Researcher: A methionine on a helix of the transcriptional repressor PagR sits among the aromatic and aliphatic side chains of our nanobody's CDR2.

The target is: MMEDEGSTTRGDDTTRESPLPELDLVPMGTLCRAAECLKVMAHPQRLQIVDILMESQARQTEMTVNQIARLCGLPPHQACEHLRLLKGYNLLDSERRGRTVIYRIVDPRLPGLLTCIRRCCDIRNPQTS

The starting nanobody is: QVQLVESGGGSVQAGGSLRLSCAASGVTSSILSMGWFRQAPGKQREFVAAIYADGIITYYADSVKGRFTITRDNAKNTMYLQMDSLKPEDTAVYYCNANVIYSDSTLERYWGQGTQVTVSS

Backbone model:
């Protein structure tokens, strides 16, 4: 026996508008924070830096700002600016190791973003692993 | 609190296969990534393979590419390493690793106890 069938009333449609479907929407505050993250990540050099850090962090290989800059083809000061920006948005964290600074990914959303990007590329070349 | 338990190690002939498992328990936060490292007697620990939380982004050491496959079952909090075409130089203790991110953006690394893999000529 359905619990609500006998309680449905004629008043449901008195407004002349159909009720909107009941959807499980993402809160606007969450969308605002997500949009800010996406704006920061919408830069090919910052995407490349995150891609490098994902691999180096997985391998437990610490790299200096200069090494990251060389892999990205950037002057060291530009790599440093990107790293500081990513840290300022809490996507990365850093730790001082003597005279060097080591960065690490601390946002769990970043791997999913890179997965999306890699899957888009792999659609054309399904056997690239 | 977080505990990683490896299993599936053993002895095989060269060319054989083994499948390692690493079960994570006591995890109250997000596992960012899990991985395998190995250490042969008298050598430094070396990276073998890693997998990120989505189960898709993977990395392999050059020496194992094409022979080893890492996978993950998030429902079981368990990671697997399928090792095919084993060579004597794959002989080592294999260690499971996990990187866990907590709500304060702290990253902690956890290690298992290790499981022995021996590949005979």
């Amino acid at each position: 026996m359905m619990e609500d069938e006998g309680s449905t009333t004629r008043g449901d449609d008195t407004t002349r508008e159909s009720p909107l479907p009941e959807l499980d929407l993402v809160p606007m505050g969450t969308l605002c924070r997500a949009a800010e993250c996406l704006k920061v990540m919408a830069h090919p050099q910052r995407l490349q830096i995150v891609d490098i850090l994902m691999e180096s962090q997985a391998r437990q290989t610490e790299m200096t700002v200069n090494q990251i800059a060389r892999l990205c083809g950037l002057p060291p000061h530009q790599a440093c600016e990107h790293l500081r920006l990513l840290k300022g948005y809490n996507l990365l964290d850093s730790e001082r190791r003597g005279r060097t600074v080591i960065y690490r990914i601390v946002d769990p959303r970043l791997p999913g973003l890179l997965t999306c990007i890699r899957r888009c590329c792999d659609i054309r070349n399904p056997q690239t692993s | 609190q977080v505990q990683l338990v490896e299993s599936g190690g053993g002895s095989v002939q060269a060319g054989g296969s083994l499948r390692l498992s690493c079960a994570a328990s006591g995890v109250t936060s997000s596992i960012l990534s899990m991985g395998w490292f190995r250490q042969a007697p008298g050598k430094q620990r070396e990276f073998v393979a890693a997998i990120y939380a989505d189960g898709i982004i993977t990395y392999y050491a050059d020496s194992v590419k094409g022979r080893f496959t890492i996978t993950r079952d998030n429902a079981k909090n368990t990671m697997y390493l399928q090792m095919d075409s084993l060579k004597p130089e794959d002989t080592a203790v294999y260690y499971c690793n996990a990187n866990v991110i907590y709500s304060d953006s702290t990253l902690e690394r956890y290690w298992g106890q290790g499981t022995q893999v021996t590949v005979s000529s």

Modeller: Every structure and outcome here is a prediction, untested by experiment. Numbering runs sequentially along each chain, with no antibody scheme. That methionine is target M54. CDR2 covers it and nearby target A58, P111 and T115, while CDR3 reaches target R104, V106 and P108.

Researcher: Take T58→Y/Y59→R in CDR2. Binder T58 grazes target R118, and Y59 rests on target M54, E55 and A58. Is affinity likely to rise or fall?

Modeller: Likely to fall sharply. The variant has no reliable docked arrangement. Losing the ring over M54 may matter, but so may the added bulk at 58.

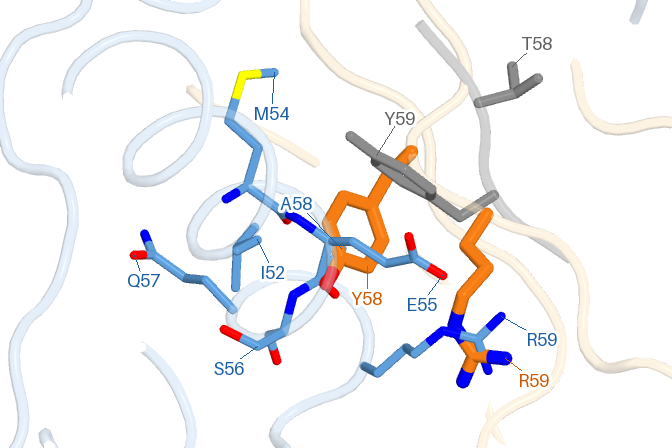
T58→Y/Y59→R on the baseline's pose near target M54, E55 and A58, with old side chains gray, new ones orange and target residues blue. Here and below, any dashes link polar atoms that lie close in one sampled model; the description keeps to bonds found in a majority of the models.

Researcher: Now Y52→N/Y59→R. Binder Y52, also in CDR2, hydrogen-bonds to the target's M54 backbone and contacts its M54, A58 and P111. Should this bind worse than the baseline?

Modeller: Yes, far worse by prediction, with no trustworthy pose. Both rings around M54 give way to polar side chains, probably a poor match for that nonpolar surface.

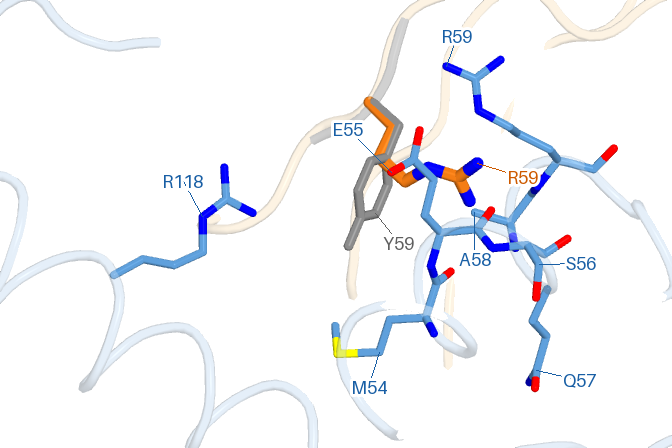
Y59→R on the baseline's pose, beside target M54, E55, A58 and R118.

Researcher: Any binding benefit from Y52→D/L107→S? Besides that same tyrosine, it replaces the CDR3 leucine lying against target R104.

Modeller: None, it's a large predicted liability. No placement is convincing. Aspartate would bring charge to a hydrophobic patch and serine offers little packing surface, so either could be responsible.

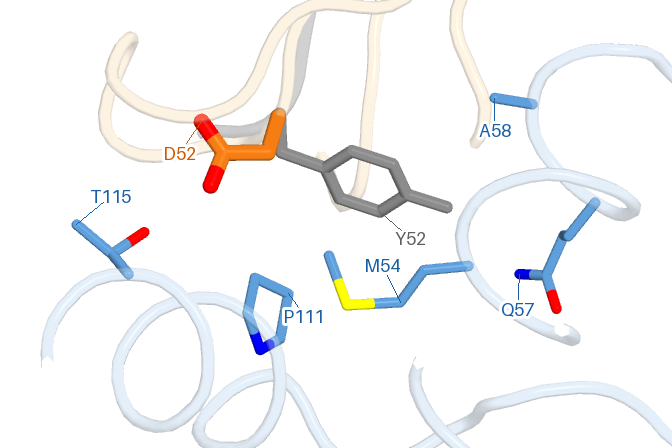
Y52→D on the baseline's pose, near target M54, A58 and P111.

Researcher: Assess Y52→F/D54→T. Binder Y52 has that backbone hydrogen bond, and D54 in CDR2 touches and hydrogen-bonds to target T115.

Modeller: Likely to lose affinity. F52 keeps the ring's packing and T54 still bonds to T115, but the bond to the target's M54 backbone goes. The missing hydroxyl is a plausible cause, though it isn't isolated.

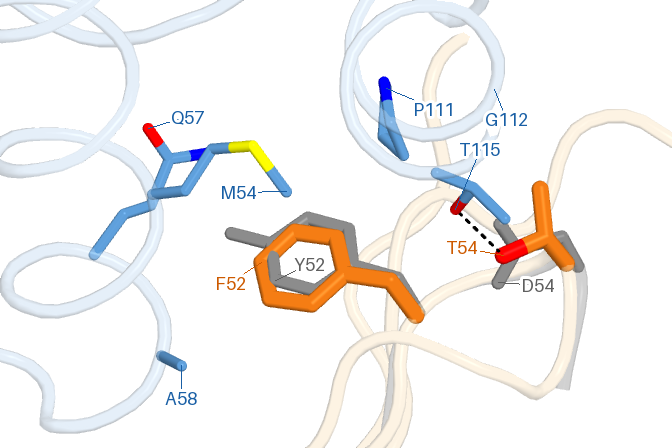
Y52→F/D54→T with target M54, A58, P111 and T115.

Researcher: Should I56→K/N97→L bind worse? Binder I56 in CDR2 leans on target T115 and R119, and N97 in CDR3 only brushes target Q60.

Modeller: Yes, it should be much worse, and the model cannot place it with confidence. Lysine may be repelled by R119, and leucine cannot hydrogen-bond with Q60, but both explanations are conjecture.

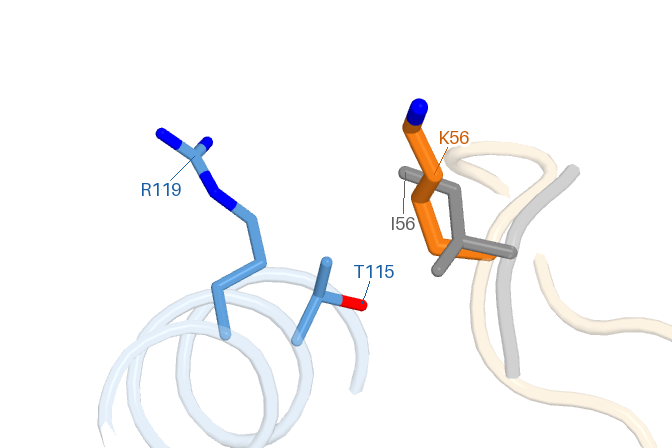
I56→K near target T115 and R119.

Researcher: Does binding benefit from I101→V/S105→R in CDR3? Both old residues touch target V106, and I101 also meets target P108.

Modeller: Yes, a predicted benefit, and this becomes the baseline. V101 retains only V106. R105 packs along target V106 and D107, hydrogen-bonds to the target's N90 and V106 backbones and forms a salt bridge with D107, despite nearby target R109. Binder Y59 also gains a bond to target R118. Longer reach at 105 may explain the gain, though the mutations come together.

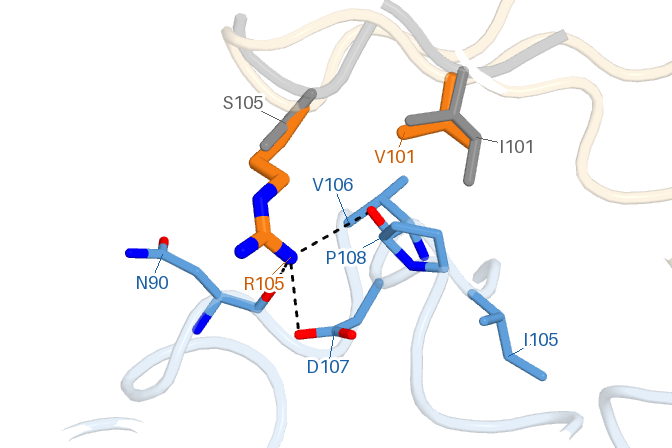
I101→V/S105→R beside target N90, V106, D107 and P108.

Researcher: Which way does affinity go with L32→Q/Y59→H? Binder L32 in CDR1 sits on target P111, and Y59 contacts target M54, E55, A58 and now R118.

Modeller: Steeply down, in the prediction. Q32 hydrogen-bonds to target Q57 and the I105 backbone, but H59 keeps only E55. Binder A50 leaves target A58, and Y52 leaves P111. New polar bonds apparently fail to repay the lost nonpolar packing.

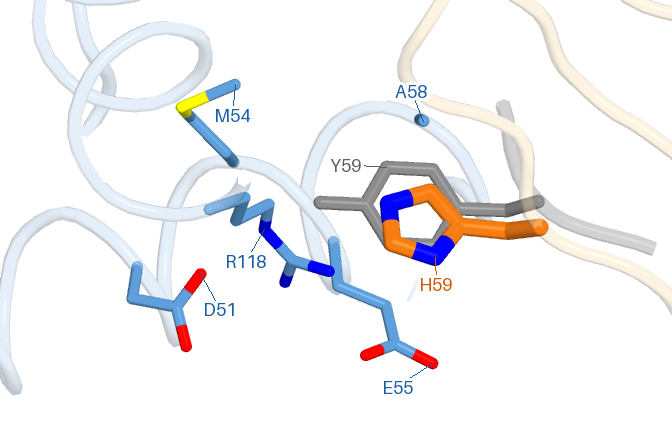
Y59→H near target M54, E55, A58 and R118.

Researcher: Would N99→Q bind worse? This CDR3 asparagine scarcely reaches target Q57.

Modeller: No, it should bind better, so it is carried forward. Q99 lies against Q57 and hydrogen-bonds to it, suggesting that an extra methylene brings the amide within range. Elsewhere, binder S30 meets target P108 and binder R109 bonds to the Q57 backbone, while Y59 loses its bond to target R118.

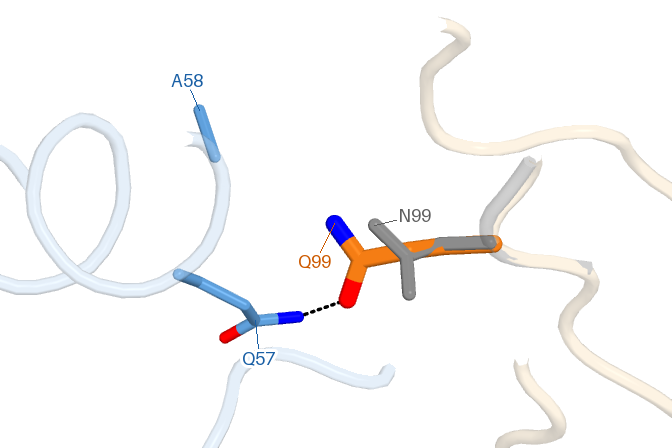
N99→Q with target Q57 and A58.

Researcher: Any benefit from I57→E/R109→S? Binder I57 in CDR2 contacts target M54, P111 and R118. Binder R109 in CDR3 has that backbone bond and rests on target Q60.

Modeller: None, it's a predicted liability. E57 gains a salt bridge with target R118 and a hydrogen bond to T115, but S109 hardly reaches Q60, and binder Q99 switches from Q57's side chain to its backbone. Placing charge beside M54, or shortening 109, may cost more than the bridge returns.

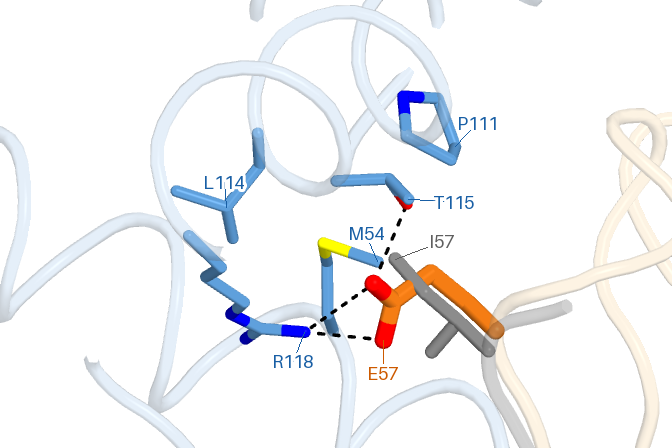
I57→E among target M54, P111, T115 and R118.

Researcher: Assess I56→G/R109→H. Binder I56 now touches just target T115, and binder R109 still engages target Q57 and Q60.

Modeller: Likely to gain affinity, giving a new baseline. G56 makes no lasting contact, while H109 packs against target Q60 and hydrogen-bonds to it, as binder N97 now also does. Binder D54 trades its T115 bond for a backbone-to-backbone bond with target G112 and touches target R109. Glycine may let CDR2 resettle, and histidine may suit Q60; their shares are unknown.

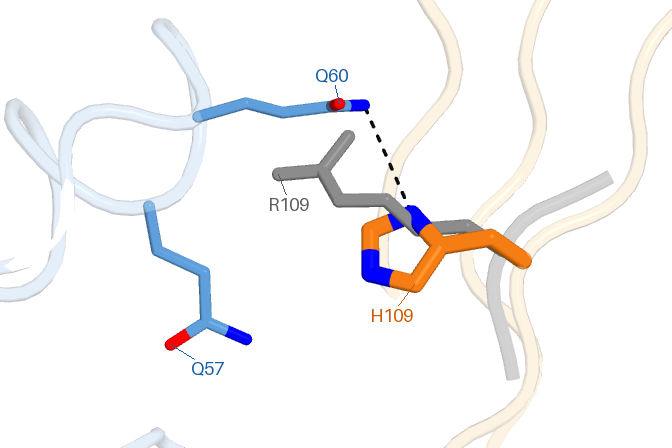
R109→H beside target Q57 and Q60.

Researcher: Should H109→Q bind worse, replacing the binder histidine that touches and bonds to target Q60?

Modeller: No, it is predicted to be about the same, and histidine stays. Q109 preserves the hydrogen bond without the packing, so a polar partner for Q60 seems sufficient.

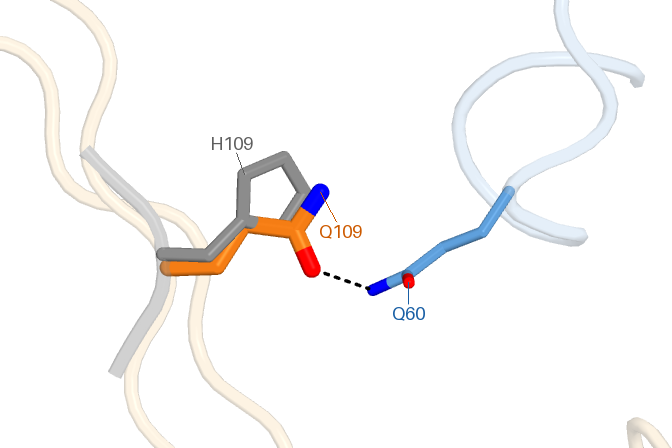
H109→Q with target Q60.

Researcher: Is there a benefit from L32→W/D54→M? Binder L32 now contacts target I105, P108 and P111, while D54 sits against target R109 and G112.

Modeller: No, a large predicted loss. W32 spreads onto target V106 and D107 too, but binder M54 touches only P111, without the G112 backbone bond. Binder Q99 loses its bond to Q57's side chain. Tryptophan may push neighbours out of position, or methionine may unsettle CDR2.

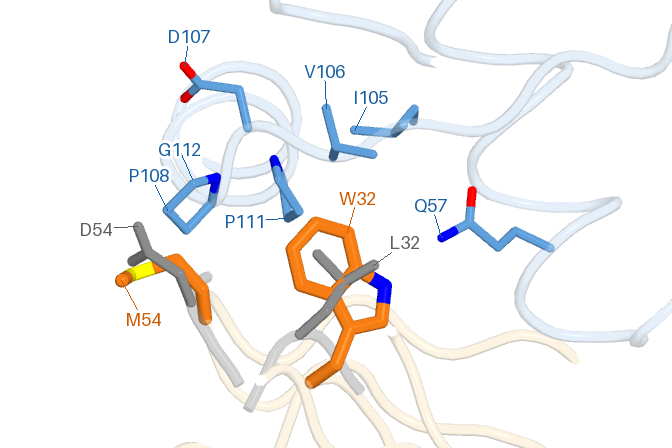
L32→W/D54→M near target I105, V106, P108, P111 and G112.

Researcher: Is R105→H likely to gain or lose affinity? The binder arginine packs on target V106, bonds to its backbone and pairs with target D107, close to target R109.

Modeller: Likely neither; affinity probably holds, and arginine stays. H105 rests on target N90 and V106 without the salt bridge or backbone bond. Those appear dispensable, perhaps because repulsion from target R109 disappears too.

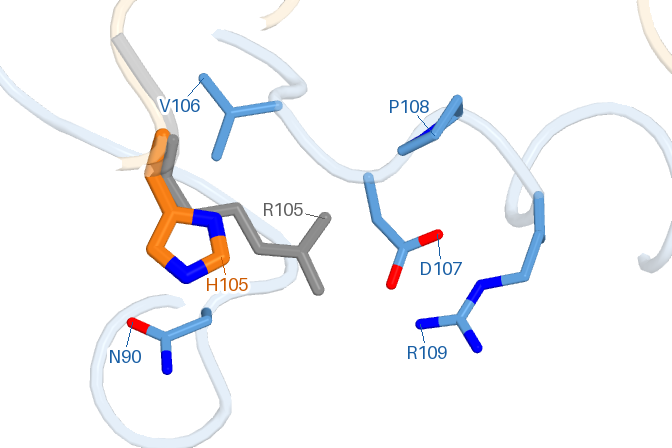
R105→H near target N90, V106, D107 and R109.

Researcher: Would Y52→I/R105→E bind worse? Binder Y52 still bonds to the target's M54 backbone and covers M54, A58 and P111, and R105 holds target V106 and D107.

Modeller: Yes, worse than the baseline by prediction. I52 keeps M54 and P111 but loses the hydrogen bond and A58, which binder F47 and A50 also release. E105 touches target N90 and V106. Since histidine manages without the bridge, I suspect the missing tyrosine or an acid near target D107.

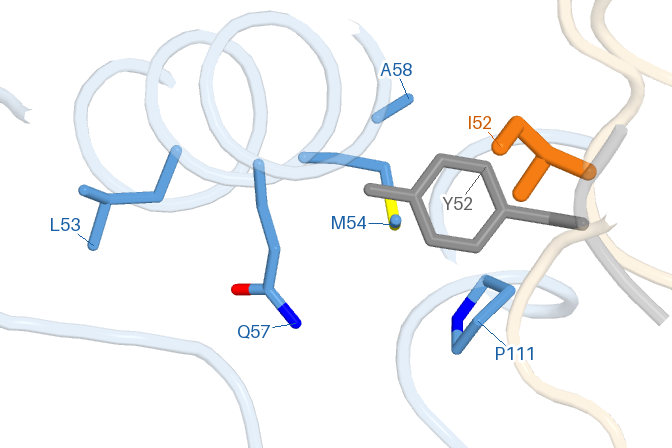
Y52→I near target M54, A58 and P111.

Researcher: Any benefit from L32→V/Y59→H? Binder L32 spans target I105, P108 and P111, and Y59 spans target M54, E55 and A58.

Modeller: None, binding is expected to weaken. V32 reaches only P108, H59 loses M54, and binder R105 drops its salt bridge and backbone bond. Both smaller side chains probably leave nonpolar surface uncovered.

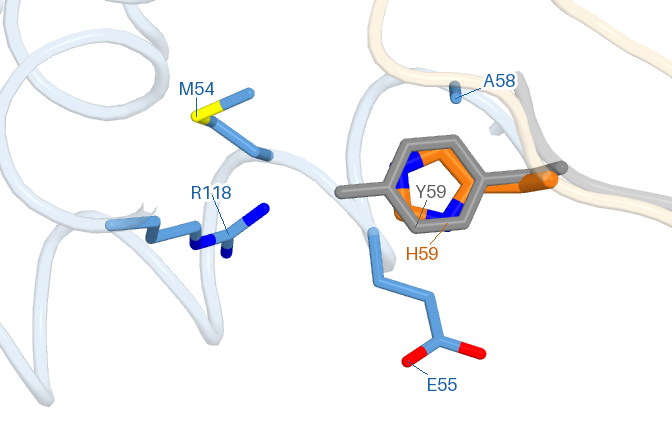
Y59→H with target M54, E55, A58 and R118.

Researcher: Which design comes out best overall?

Modeller: The one carrying I56→G/N99→Q/I101→V/S105→R/R109→H. It is predicted to bind far better than the start, with a confidently modelled interface.

Its sequence is: QVQLVESGGGSVQAGGSLRLSCAASGVTSSILSMGWFRQAPGKQREFVAAIYADGGITYYADSVKGRFTITRDNAKNTMYLQMDSLKPEDTAVYYCNAQVVYSDRTLEHYWGQGTQVTVSS

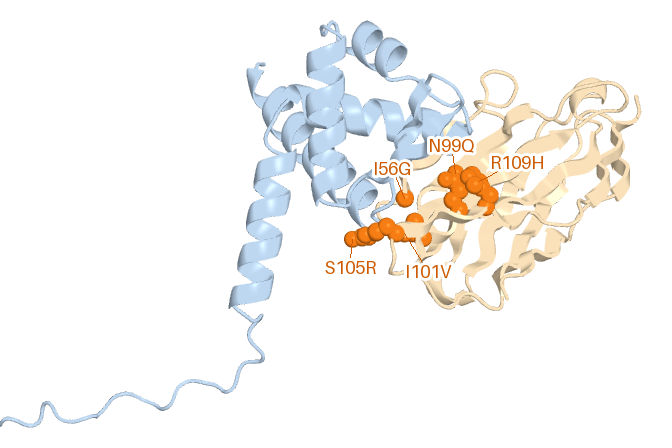
The final complex, with the target pale blue, the binder pale orange and side chains that differ from the start as orange spheres.

Researcher: What does this target want from a binder?

Modeller: The predictions favor nonpolar cover over target M54, A58 and P111: tyrosines at binder 52 and 59, the former bonding to the target backbone, with isoleucine at 57 and a medium-sized leucine at 32. Every variant replacing these fares worse, though always with a second mutation present. Binder D54, alongside G56, lies well against target G112.

Around that core, they favor polar side chains with enough reach: glutamine at binder 99 for target Q57, histidine or glutamine at 109 for target Q60, and arginine or histidine at 105 over target V106. Avoid putting charge onto the nonpolar patch, shrinking its aromatic cover, or trading a good fit for extra bulk or a salt bridge.